# A nanobody against a *Clostridium felsineum* flavodoxin domain

The target is a flavodoxin domain-containing protein from *Clostridium felsineum*, and the sequence used may cover just one domain.

Target: MNNIKMEVRYYTQSGNTKKIADTIAEALDLKAFSIKTPINKKVDLLFLGASVYWGGINKNMKEFIDNMSAENIGRVAIFSTSAMKENAYTEIKKRIEKRGIKVEERDYYCKGSFKIFNKNKPDIEDLQRAANFAKSFL

Starting nanobody: QVQLQESGGGLVQPGGSLRLSCAASGSISNYNFVGWYRQAPGKQREPVAISIINVGEFYAEPVKGRFTISRDNAQNKVYLQMNSLKPEDTAVYYCWLEKGLTLKDSWGQGTQVTVSS

The site spans two largely helical stretches of the target, Lys19 to Asp29 and Asn120 to Leu138. Numbering is sequential along each chain and follows no antibody scheme. All structures and binding outcomes here are computed, not measured. Each round edits the template, meaning the best design so far.

## CDR1 and CDR2 against the helices

The first round changes binder tyrosine 59 to arginine, and the variant seems, by prediction, to bind about as strongly as the template. Either side chain only grazes target Ile124, which may explain the tolerance. Binder Asn32 loses its hydrogen bond to target Asp29, and the edit is not kept.

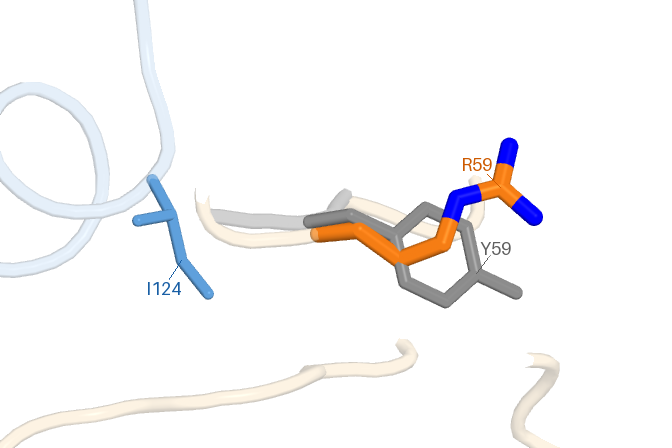
Tyrosine 59 to arginine near target Ile124, with the old side chain gray, the new one orange and the target blue. Only one of the repeated predictions is pictured each time, with dashes for its possible hydrogen bonds; the text counts only contacts that most of the models share.

After binder phenylalanine 33 is changed to tyrosine, predicted binding is far looser. The phenyl ring rests against target Thr23, Glu26, Ala27 and Ala131, bridging both stretches, but the variant cannot be placed reliably. The added hydroxyl plausibly finds neither room nor a partner there, and Phe33 stays.

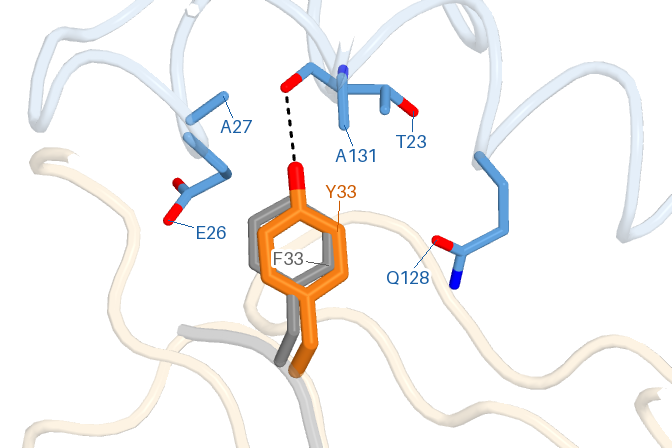
Phenylalanine 33 to tyrosine, with target Thr23, Glu26, Ala27, Gln128 and Ala131.

Changing binder isoleucine 52 to phenylalanine makes for a much worse binder in the model. Isoleucine fits against target Glu26 and Leu127, whereas the variant has no dependable bound arrangement. Both side chains are hydrophobic, so size or shape is the likelier problem.

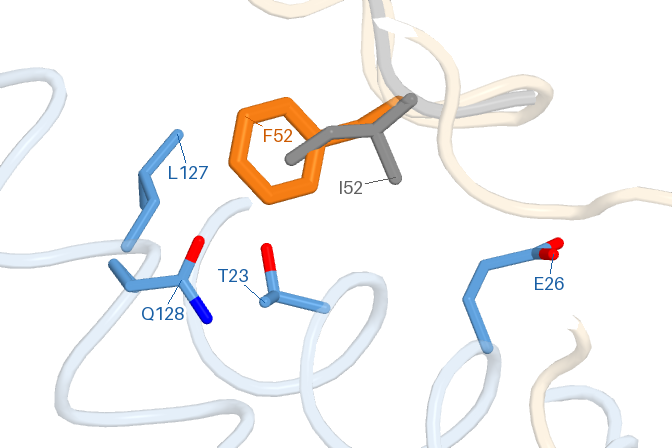
Isoleucine 52 to phenylalanine, with target Thr23, Glu26, Leu127 and Gln128.

With isoleucine 52 changed to tyrosine, computed binding is also far weaker than the template's, and the placement is again uncertain. The shared result suggests that the space beside target Glu26 and Leu127 is too tight for a ring. The template keeps Ile52.

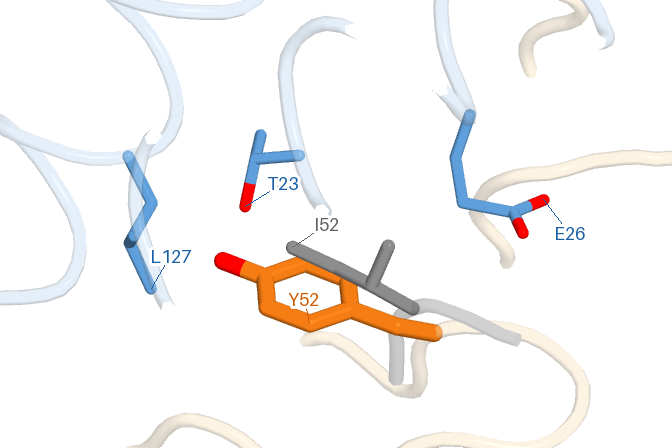
Isoleucine 52 to tyrosine, laid onto the earlier design's pose, with target Thr23, Glu26 and Leu127.

## CDR3 and its base

Changing binder tryptophan 96 to threonine appears to impair predicted binding severely, leaving no trustworthy model of the complex. Trp96 has no consistent contact with the target, so contacts do not explain the loss. The edit is dropped.

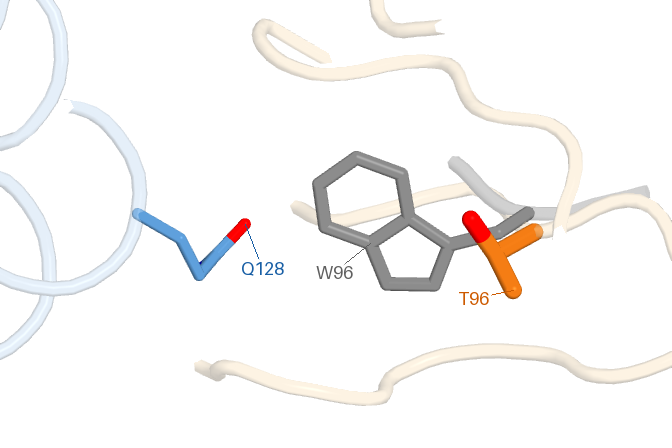
Tryptophan 96 to threonine, with target Gln128.

Predicted affinity is plainly reduced when tryptophan 96 becomes leucine, though less drastically, and this complex is also uncertain. In this template the large ring may help support CDR3, a role that smaller side chains would fill poorly. Trp96 stays.

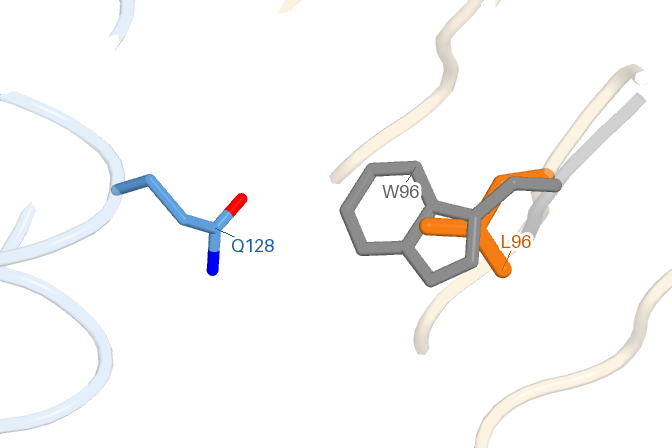
Tryptophan 96 to leucine, with target Gln128.

The variant with binder threonine 102 changed to serine is predicted to bind far more strongly than the template. Both residues hydrogen-bond to target Lys135 through their backbone, while neighbouring binder Leu103 gains packing against target Leu138. Removing threonine's methyl branch may let the loop settle more closely. This variant becomes the template.

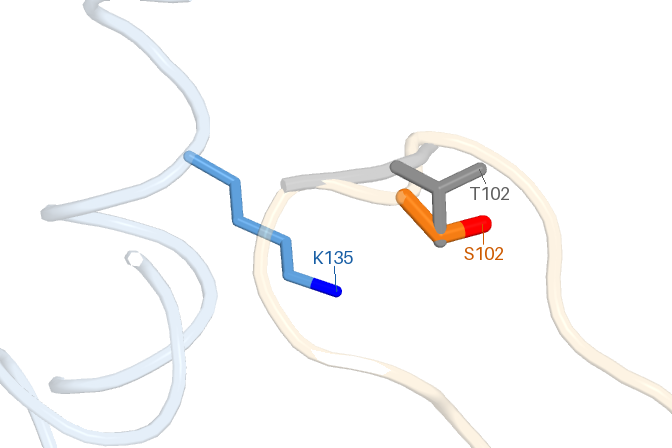
Threonine 102 to serine, with target Lys135.

## CDR1 and CDR2 along the Glu26 helix

After binder isoleucine 53 is changed to threonine and phenylalanine 58 to histidine, the binder is expected to bind plainly tighter. Thr53 still lies against target Glu26. His58 keeps phenylalanine's contact with target Leu127 but gives up Ile124, and binder Val55 now reaches target Lys19. More polar side chains may suit this charged surface, but neither edit can be credited alone. Both are carried forward.

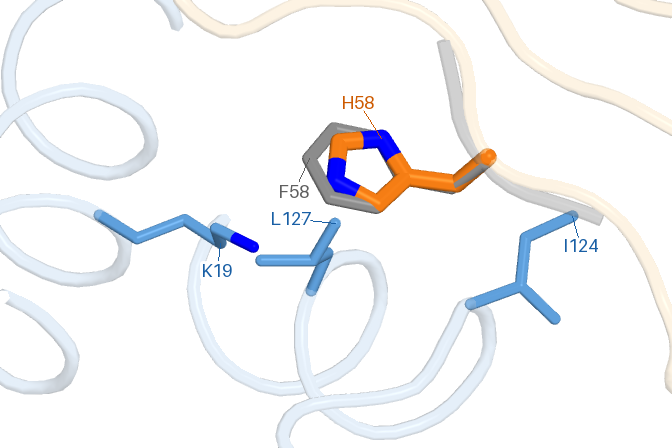
Phenylalanine 58 to histidine, with target Lys19, Ile124 and Leu127.

Changing binder asparagine 30 to glycine leaves an essentially unchanged binder in the model. Neither residue engages the target steadily, so the side chain seems dispensable for binding. The template stands.

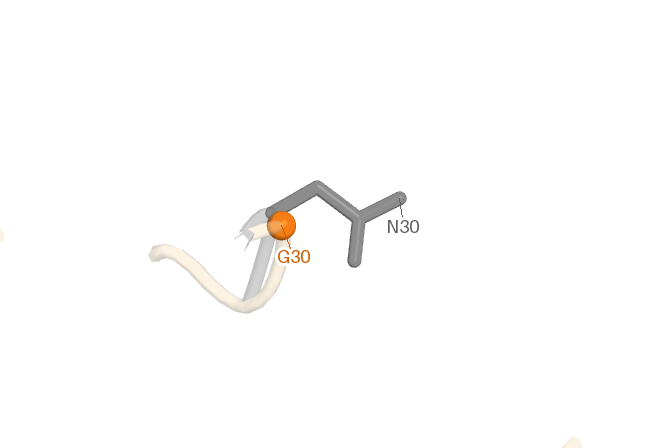
Asparagine 30 to glycine, with no target residue close enough to be drawn.

With binder asparagine 32 changed to tyrosine and isoleucine 52 to arginine, computed binding is far weaker than the template's. Asn32 hydrogen-bonds to target Asp29 and to both the side chain and backbone of Glu26, while Ile52 meets Glu26 and Leu127. The variant has no reliable placement. Tyrosine may be too large to reproduce those bonds, and arginine may crowd position 52 as the rings seem to. Their effects cannot be separated, and neither is kept.

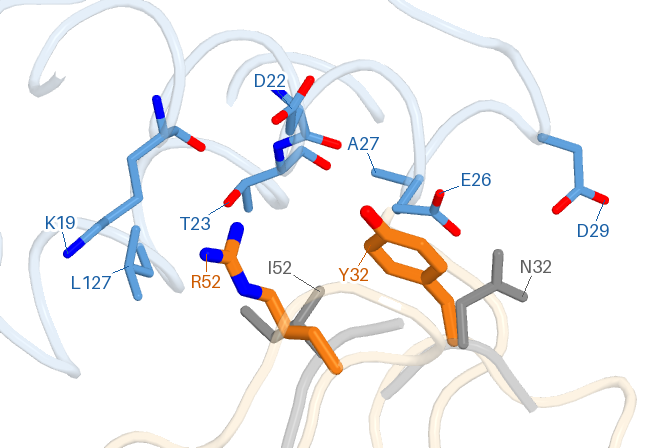
Asparagine 32 to tyrosine and isoleucine 52 to arginine, laid onto the earlier design's pose, with target Lys19, Asp22, Thr23, Glu26, Ala27, Asp29 and Leu127.

Changing binder asparagine 54 to threonine appears to have little effect on predicted binding. Threonine preserves the hydrogen bond to target Glu26 and adds some packing against it. Either small polar group seems adequate, and Asn54 remains.

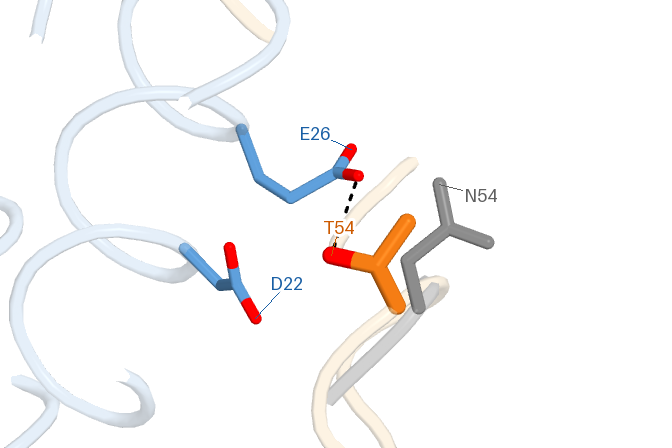
Asparagine 54 to threonine, with target Asp22 and Glu26.

## The CDR3 tip

Predicted affinity falls sharply when binder leucine 103 becomes aspartate. Leucine packs against target Leu138, whereas aspartate holds no steady contact, even with Lys135 nearby. Binder Asn32 also loses its bond to the target's Glu26 backbone, and binder Val55 its contact with target Lys19. Replacing hydrophobic packing with a charge may unsettle the wider interface, and the edit is dropped.

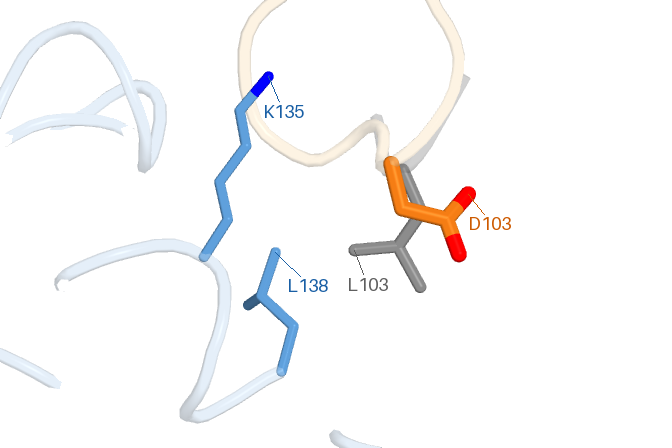
Leucine 103 to aspartate, with target Lys135 and Leu138.

The variant with binder glycine 100 changed to proline is predicted to bind plainly more strongly than the template. Glycine only brushes target Glu26, Ala27 and Asp29, while the proline ring rests against Asp29 and may also stiffen the loop in a useful shape. The gain comes although binder Asn32 loses its bond to Asp29 and binder Thr53 eases away from Glu26. Pro100 joins the template.

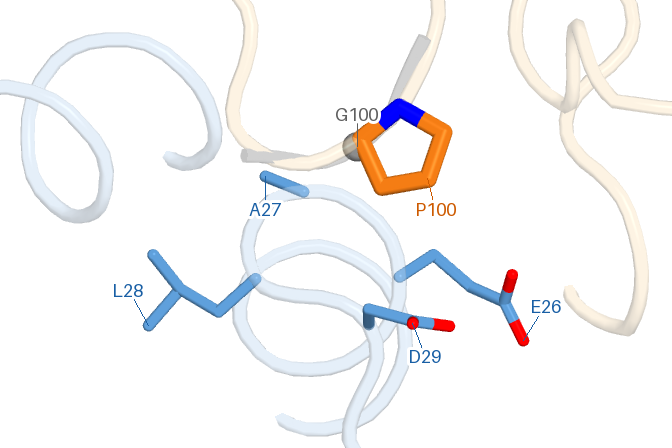
Glycine 100 to proline, with target Glu26, Ala27, Leu28 and Asp29.

## The CDR2 edge and the CDR3 base

After binder threonine 53 is changed to valine and tyrosine 59 to leucine, predicted binding is much as before. Valine restores packing against target Glu26, and leucine, like tyrosine, only skims target Ile124. Both positions look permissive, although opposing effects could cancel. Neither edit is kept.

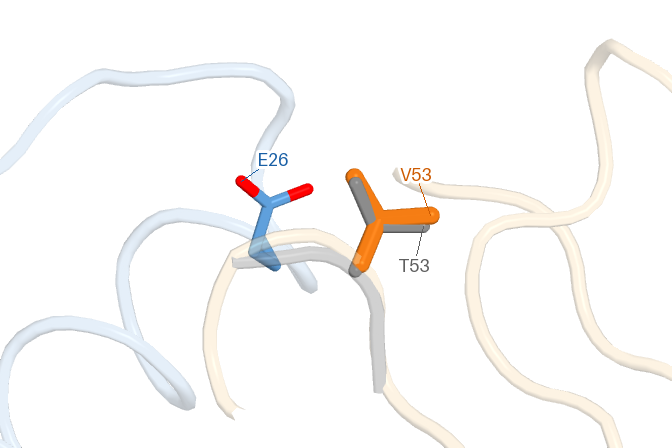
Threonine 53 to valine, with target Glu26.

Changing binder tryptophan 96 to threonine, now on the updated template, makes for a roughly unchanged binder in the model. Tryptophan's faint contact with target Gln128 disappears, and binder Glu98 replaces binder Tyr37 as that residue's hydrogen-bond partner. Binder Leu103 also gains contact with target Lys135. The same edit was very costly earlier, so the intervening changes, perhaps Ser102 and Pro100, may have made CDR3 less dependent on the ring. The template keeps Trp96.

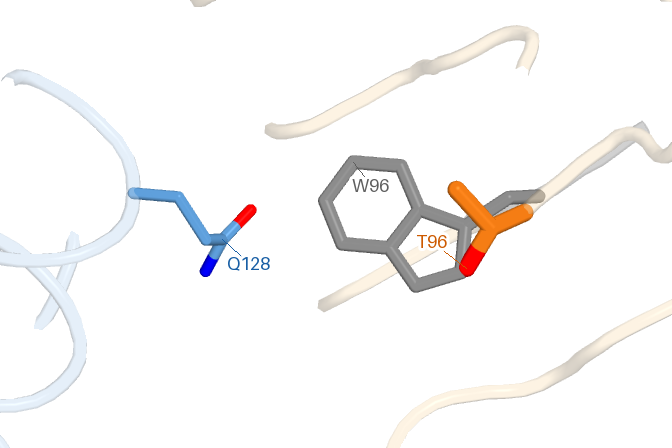
Tryptophan 96 to threonine on the updated template, with target Gln128.

## The whole interface

The best design carries isoleucine 53 to threonine, phenylalanine 58 to histidine, glycine 100 to proline and threonine 102 to serine. It is predicted to bind far better than the start, with a confidently modelled interface.

Final nanobody: QVQLQESGGGLVQPGGSLRLSCAASGSISNYNFVGWYRQAPGKQREPVAISITNVGEHYAEPVKGRFTISRDNAQNKVYLQMNSLKPEDTAVYYCWLEKPLSLKDSWGQGTQVTVSS

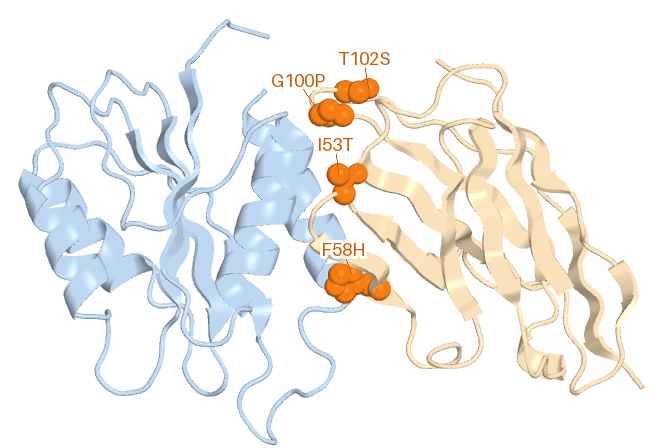
The final complex, with the target pale blue, the binder pale orange and side chains that differ from the start as orange spheres.

The predictions favor closely fitting hydrophobic side chains at the binder's centre: phenylalanine at 33, across target Thr23, Glu26, Ala27 and Ala131, and isoleucine at 52, against Glu26 and Leu127. Small polar residues at binder positions 32 and 54 supply hydrogen bonds to target Glu26. Histidine at 58, introduced together with threonine at 53, meets target Leu127.

In CDR3, they favor proline at 100 against target Asp29, serine at 102 with its backbone bonded to target Lys135, and leucine at 103. Other contacts persist without being tested by an edit. Binder Leu101 pairs backbones with target Ala27 and packs against Leu28, Asp29 and Leu138. Binder Glu98 forms a salt bridge with target Lys135, and binder Pro47 and Ile50 cover target Ile124.

Binder positions 30 and 59 appear tolerant, while the need for tryptophan at 96 depends on the rest of the design. The predictions argue against tyrosine at 33, aromatic rings at 52, aspartate at 103, and the pairing of tyrosine at 32 with arginine at 52.